The target is a lipase chaperone from Endozoicomonas montiporae, or possibly one domain of it: MFSDRLRLFFYCYSQGYGAGSEGAVPKRVQAIRQQPQSSQYNLLAAEFGDDVAERMTRTWDQQALWQQRVQAFVVDKERILADQSLNGVQQAAQIAELRKSRFSSQEQKRFRVFLENPNLIVIK

The starting design is a 93-residue minibinder: DKVYAFNIILLFEYDDGEIKKNITADVFIAFLKGDEIIYYNLTVIDENTGEEKDYKFVDDLSDYPEISKYLSPEELKEYAREQAKKLIKELLQ

The two are predicted to dock like this:
């Protein structure tokens, strides 16, 4: 799939697939992700080396921070929508300000996928 | 018409005999059940730069020239689409 000069040597997806020749590593990495955070680096390093362990745990931490930021926004958005002292125009304005103050324009593109698709299924 | 989203983290090594690059890609993809991509977003880290752990949110690697000459956006999107097909197939049996 990729060019001869570019080697994909490790990958991890959210959960639950191991089709073909690519299956065993994702399952082991996902099992490690279920362990206590304090153990994850050492377990990855023992099996895959320090480079993989550092890159994976850093990326997992950033994914967790992103999820926390999105969840906090949803909580505050719901609070604004429930505020009976605000009309719909005021609610929309406060939600827009909240969104702009917490997310860059590029982050807002990713965030819109969650907002615009209420039937979204995140494969974990 | 359900929308599916997933992440895949990919560790690459590029080597052409003169330059060696280590690249981390965190792909977020949203798609329809029939494998139609409706959103694609990428966070990329060049592990070899003097700029430590510089995450970039991009929807097109051509906007990140430090990486795009070593990691083709088209190849990455195609790989992600193939992984999405496998994953949907497993969900549906």

The site combines strands and helices. The binder's first strand pairs with target strands around Phe9 and Ile121, while its sheet meets the target helices carrying Arg55 and Arg110. All structures and binding outcomes here are computed by a model, and none is measured. Each candidate makes two replacements in the current lead, the best binder so far.

What happens with phenylalanine in place of Glu47 and aspartate in place of Glu90?

Prediction: This candidate is far less likely to bind. Loop residue Glu47 forms salt bridges with target Arg55 and Arg58, which phenylalanine cannot do, while helical Glu90 only grazes the target. The model finds no reliable arrangement for the new complex, so blaming the lost charge is an inference.

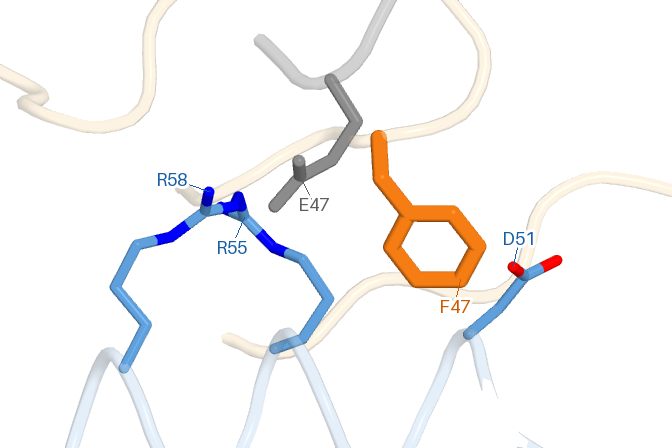
Phenylalanine (orange) in place of Glu47 (gray), with target Asp51, Arg55 and Arg58 (blue). In every panel, a dashed line is a polar contact in that particular model; the text follows the consensus of the predictions, so the two can differ.

What about arginine in place of Leu11 and leucine in place of Phe12?

Prediction: Binding is far less likely, with no dependable placement. In the first strand, Leu11 nestles against target Phe9, Phe10 and Val52, and Phe12 against target Phe2, Leu6 and Leu8. A charge probably suits these oily surroundings poorly.

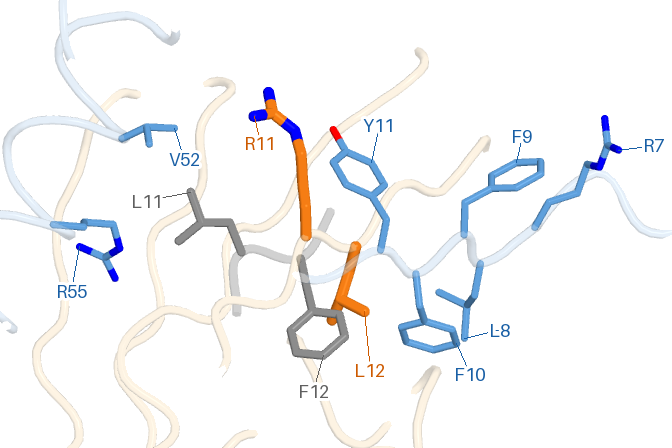
Arginine and leucine in place of Leu11 and Phe12, with target Phe9, Phe10 and Val52.

How does aspartate in place of Ile23 fare, with leucine in place of Glu75?

Prediction: The pair is much less likely to bind. Ile23, in the second strand, hydrogen-bonds to target Arg55 through its backbone, and helical Glu75 touches target Phe2. Without a trustworthy new structure, these contacts leave the drop unexplained.

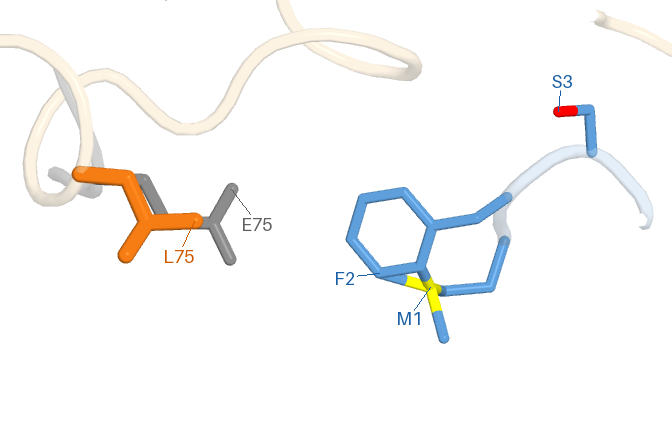
Leucine in place of Glu75, with target Met1, Phe2 and Ser3.

What follows from proline in place of Leu10 and asparagine in place of Gln83?

Prediction: Binding becomes far less likely, and the placement uncertain. Leu10 rests on target Leu8 and Tyr11, whereas helical Gln83 hardly reaches the target. Proline lacks a backbone NH and may distort the pairing strand.

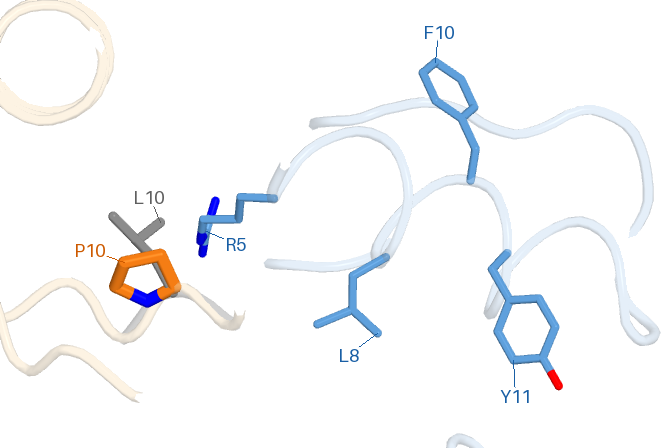
Proline in place of Leu10, with target Leu8, Phe10 and Tyr11.

And glutamate in place of Ala5, with leucine in place of Tyr79?

Prediction: This candidate is expected to bind more weakly. The binder shifts, and position 5 trades backbone bonds with target Ile121 and Ile123 for a salt bridge to target Arg110. Helical position 79 loses target Phe2 and Leu8. The new bridge apparently cannot repay the lost strand pairing.

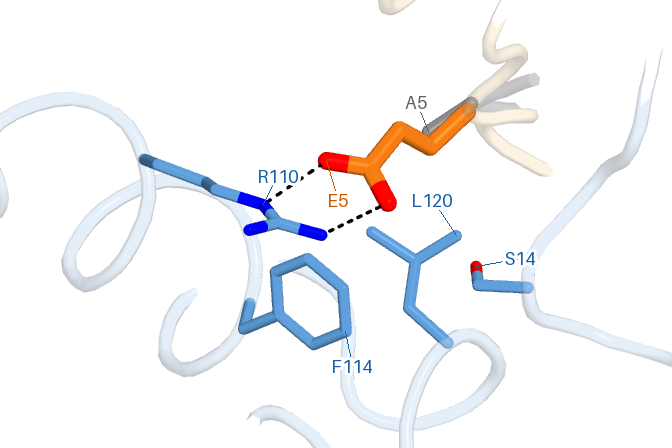
Glutamate in place of Ala5, with target Arg110, Phe114 and Leu120, the old binder overlaid on the new placement.

What do methionine in place of Ile23 and tyrosine in place of Leu76 do?

Prediction: They make binding far less likely, and no convincing complex emerges. Ile23 contributes a backbone bond and helical Leu76 merely brushes target Phe2, so the contacts offer no clear cause.

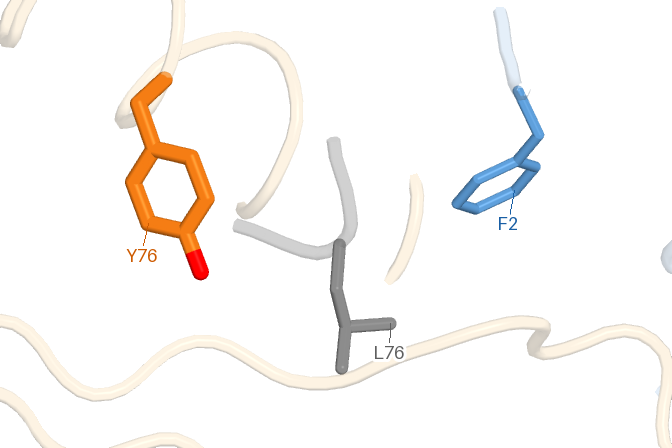
Tyrosine in place of Leu76, overlaid on the earlier placement, with target Phe2.

How about tryptophan in place of Leu11 and tyrosine in place of Asp26?

Prediction: The candidate is far less likely to bind and cannot be placed reliably. Leu11 fits between a target strand and helix, and second-strand Asp26 hydrogen-bonds to target Gln63. Large rings may crowd either spot.

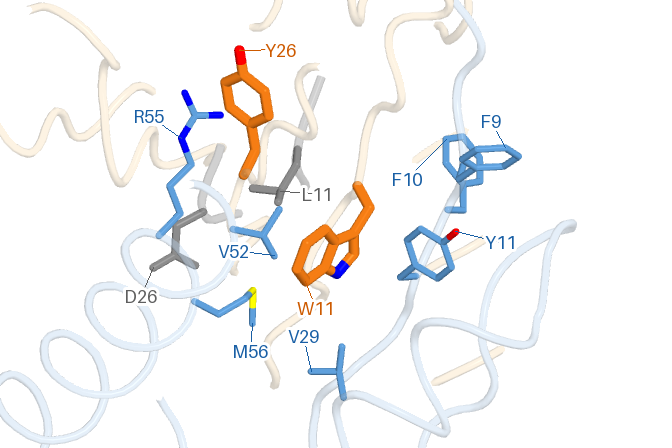
Tryptophan and tyrosine in place of Leu11 and Asp26, with target Phe10, Val52, Arg55 and Met56.

What comes of aspartate in place of Phe28 and methionine in place of Tyr79?

Prediction: The likelihood of binding falls sharply, leaving no clear structure. Second-strand Phe28 covers target Val113 and Phe114, a hydrophobic patch that probably disfavors aspartate, though position 79 may also contribute.

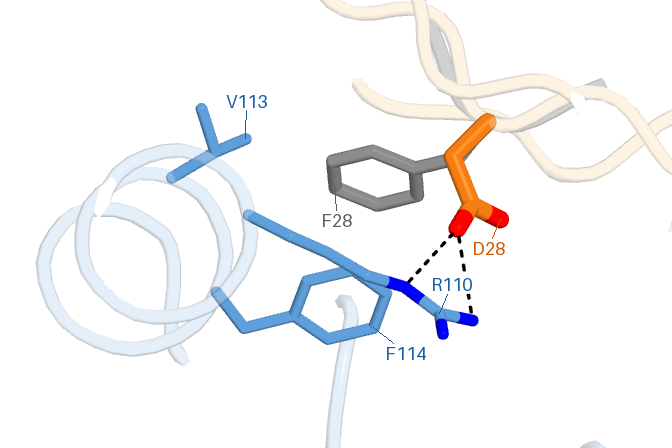
Aspartate in place of Phe28, with target Arg110, Val113 and Phe114.

What about asparagine in place of Gln83 and alanine in place of Leu87?

Prediction: This candidate is expected to bind more tightly and becomes the current lead. The old helix residues skim target Glu22 and Tyr13, and neither new one makes steady contact, so the contacts do not explain the gain. Tolerance of Asn83 does point toward proline as the earlier problem.

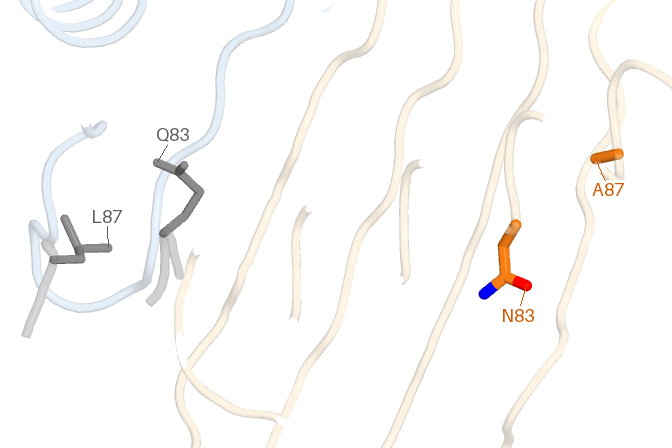
Asparagine and alanine in place of Gln83 and Leu87, the old binder overlaid on the new placement.

How does glutamate in place of Asp26 fare, with tyrosine in place of Phe31?

Prediction: Modelled binding is far weaker. Glu26 keeps the hydrogen bond to target Gln63 but loses packing against target Thr59. Position 31, on the same strand, has no steady contact either way. Side-chain length at 26 may matter, but its effect is not isolated.

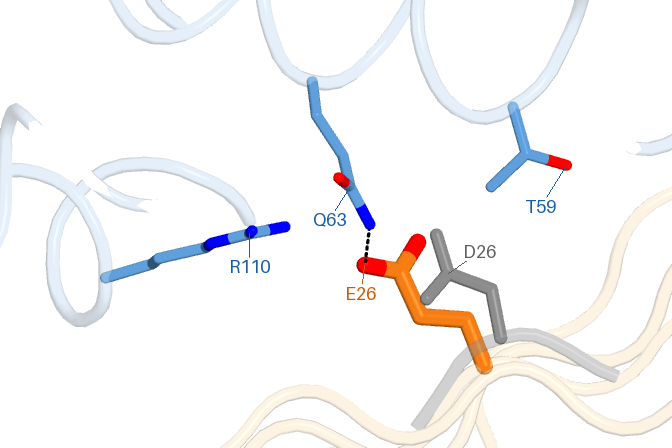
Glutamate in place of Asp26, with target Thr59, Gln63 and Arg110.

And glutamate in place of Asp16, with phenylalanine in place of Glu47?

Prediction: Binding is much less likely, with no settled placement. Loop residue 16, beside target Arg5, keeps its charge. Position 47 loses the charge that pairs with target Arg58, making it the likelier cause.

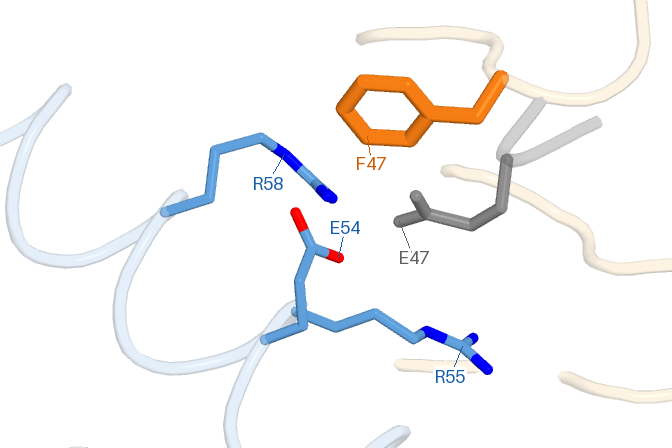
Phenylalanine in place of Glu47, overlaid on the earlier placement, with target Glu54, Arg55 and Arg58.

What if glutamate in place of Phe31 accompanies phenylalanine in place of Glu47?

Prediction: This candidate is also far less likely to bind, and its structure is uncertain. The bridge to target Arg58 is again impossible, and a charge at 31 might disturb the binder's own fold.

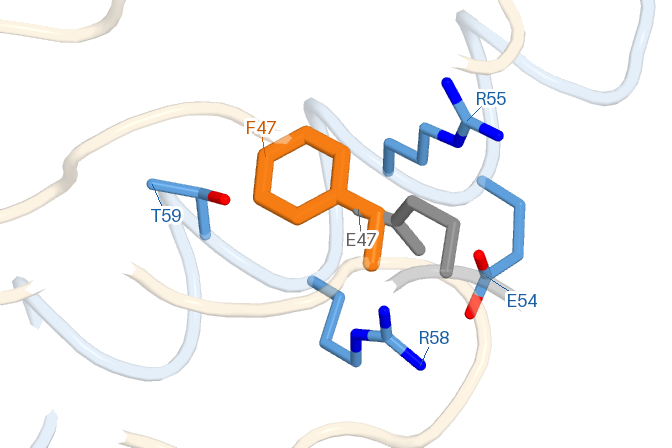
Phenylalanine in place of Glu47, with target Arg55, Arg58 and Thr59.

What do tyrosine in place of Phe6 and arginine in place of Glu47 do?

Prediction: They leave binding far less likely, without a credible complex. First-strand Phe6 leans on target Tyr13 in the current lead. Its added hydroxyl may fit poorly, or target Arg55 and Arg58 may repel the new arginine.

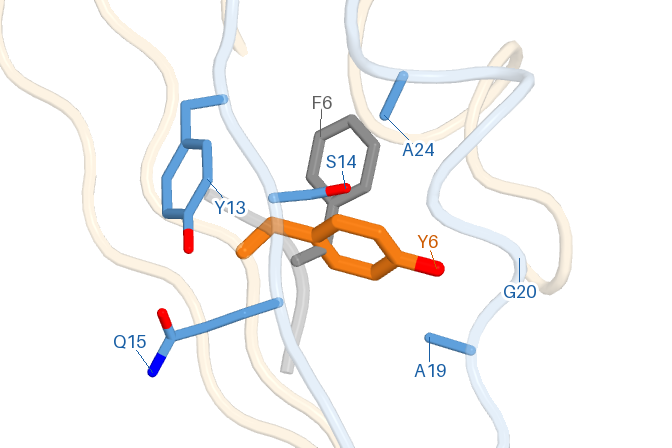
Tyrosine in place of Phe6, with target Tyr13, Ser14 and Gln15.

How about aspartate in place of Phe57 and leucine in place of Tyr79?

Prediction: Computed binding is tighter, and both replacements join the current lead. Neither old residue has a steady contact by this stage. Asp57, in the fourth strand, forms a salt bridge with target Arg110 and a backbone hydrogen bond to target Gln106, while Leu79 touches target Phe2. Together these plausibly outweigh repulsion between Asp57 and target Glu107.

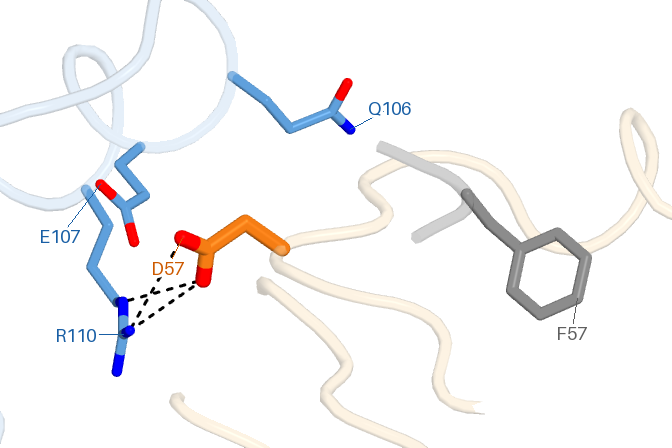
Aspartate in place of Phe57, with target Gln106, Glu107 and Arg110, the old binder overlaid on the new placement.

What happens with glycine in place of Leu10 and isoleucine in place of Tyr39?

Prediction: The candidate is expected to bind more tightly and takes over as the current lead. Gly10 gives up contact with target Leu8. Third-strand Ile39 lies against target Lys109 and Arg110 as tyrosine does, and binder Ile37 and Asp59 gain packing on that lysine. A closer fit there may offset lost contacts at binder positions 71, 79 and 87.

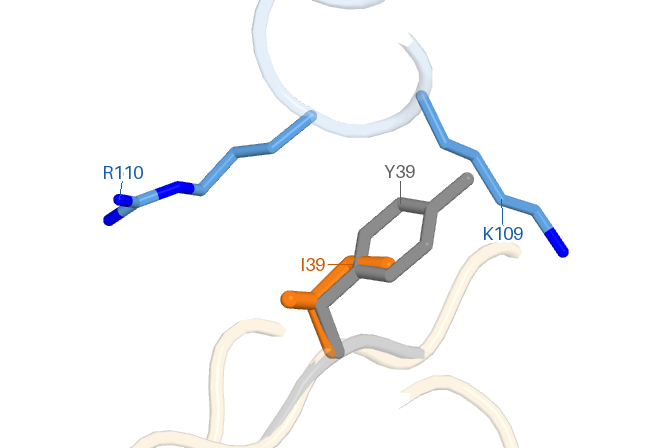
Isoleucine in place of Tyr39, with target Lys109 and Arg110.

What follows from methionine in place of both Ala5 and Leu71?

Prediction: Binding is far less likely, with no reliable arrangement. Loop residue Leu71 has no steady contact, but Ala5 sits against target Leu120 within the strand pairing, where a longer side chain may not fit.

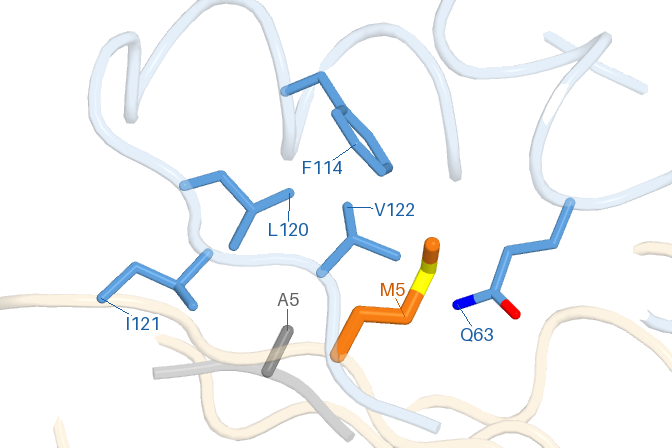
Methionine in place of Ala5, with target Phe114, Leu120 and Ile121.

And glutamate in place of Asp16, with phenylalanine in place of Leu91?

Prediction: Modelled binding is about the same, so the current lead stays. Position 16 makes no steady contact before or after. Helical position 91 loses target Ile123 while binder Asn22 gains a hydrogen bond to target Arg55, perhaps an even trade.

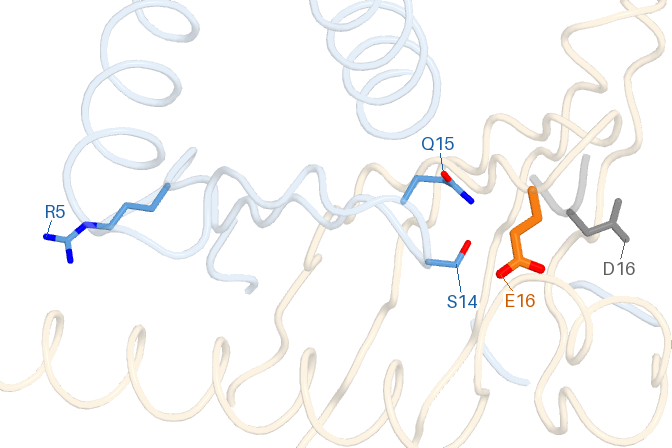
Glutamate in place of Asp16, with target Arg5, Ser14 and Gln15.

What comes of glutamine in place of both Ile23 and Ile39?

Prediction: The candidate is much less likely to bind, and its placement is unresolved. Ile39 lies along target Lys109 and Arg110, whose hydrocarbon stems may suit polar glutamine poorly. Replacing Ile23 could also unsettle the strand that bonds to target Arg55.

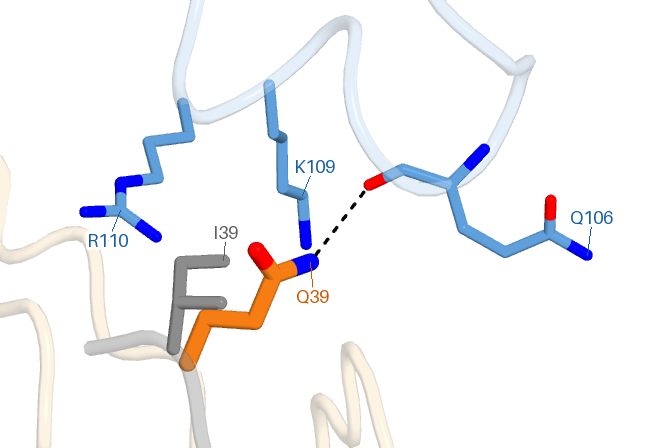
Glutamine in place of Ile39, with target Gln106, Lys109 and Arg110.

How does threonine in place of Val3 fare, with glutamate in place of Ala5?

Prediction: Binding is far less likely, with no dependable structure. Both original residues touch target Leu120 and pair with the backbone of target Ile121. Added polarity and bulk probably disrupt that fit.

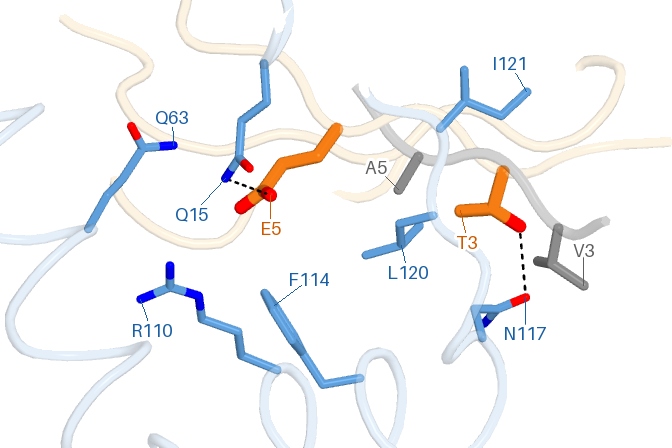
Threonine and glutamate in place of Val3 and Ala5, with target Phe114, Leu120 and Ile121.

The best design overall carries Gly10, Ile39, Asp57, Leu79, Asn83 and Ala87, and is predicted to bind far more tightly than the start, with a confidently modelled interface.

Its sequence is: DKVYAFNIIGLFEYDDGEIKKNITADVFIAFLKGDEIIIYNLTVIDENTGEEKDYKDVDDLSDYPEISKYLSPEELKELARENAKKAIKELLQ

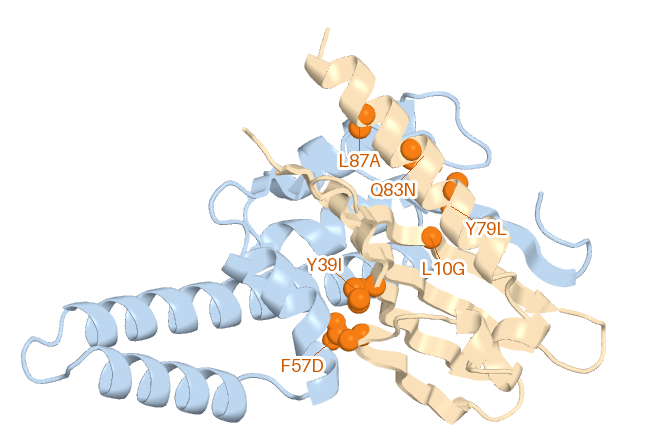
The final complex, with the target pale blue, the binder pale orange and side chains that differ from the start as orange spheres.

For this target, the predictions favor a binder strand that pairs with target Ile121 and Ile123 at one end and target Phe9 at the other. On the binder, that means compact, nonpolar Val3 and Ala5, with medium-sized hydrophobic Ile9 and Leu11. Binder Phe28 covers target Val113 and Phe114, while binder Ile37 and Ile39 provide nonpolar packing around target Lys109.

Around this core, the predictions favor acidic side chains. Binder Asp26 hydrogen-bonds to target Gln63, and binder Asp57 and Asp59 pair with target Arg110 and Lys109. In the final complex, binder Glu52 and Asp54 take over the pairing with target Arg58 from Glu47.

Because replacements come in pairs, rules for single positions remain inferences. Still, the predictions argue for keeping binder Ile23 and Glu47, and for avoiding proline in the pairing strand, larger side chains at 5, 11 and 26, and polar or charged ones at 28 and 39.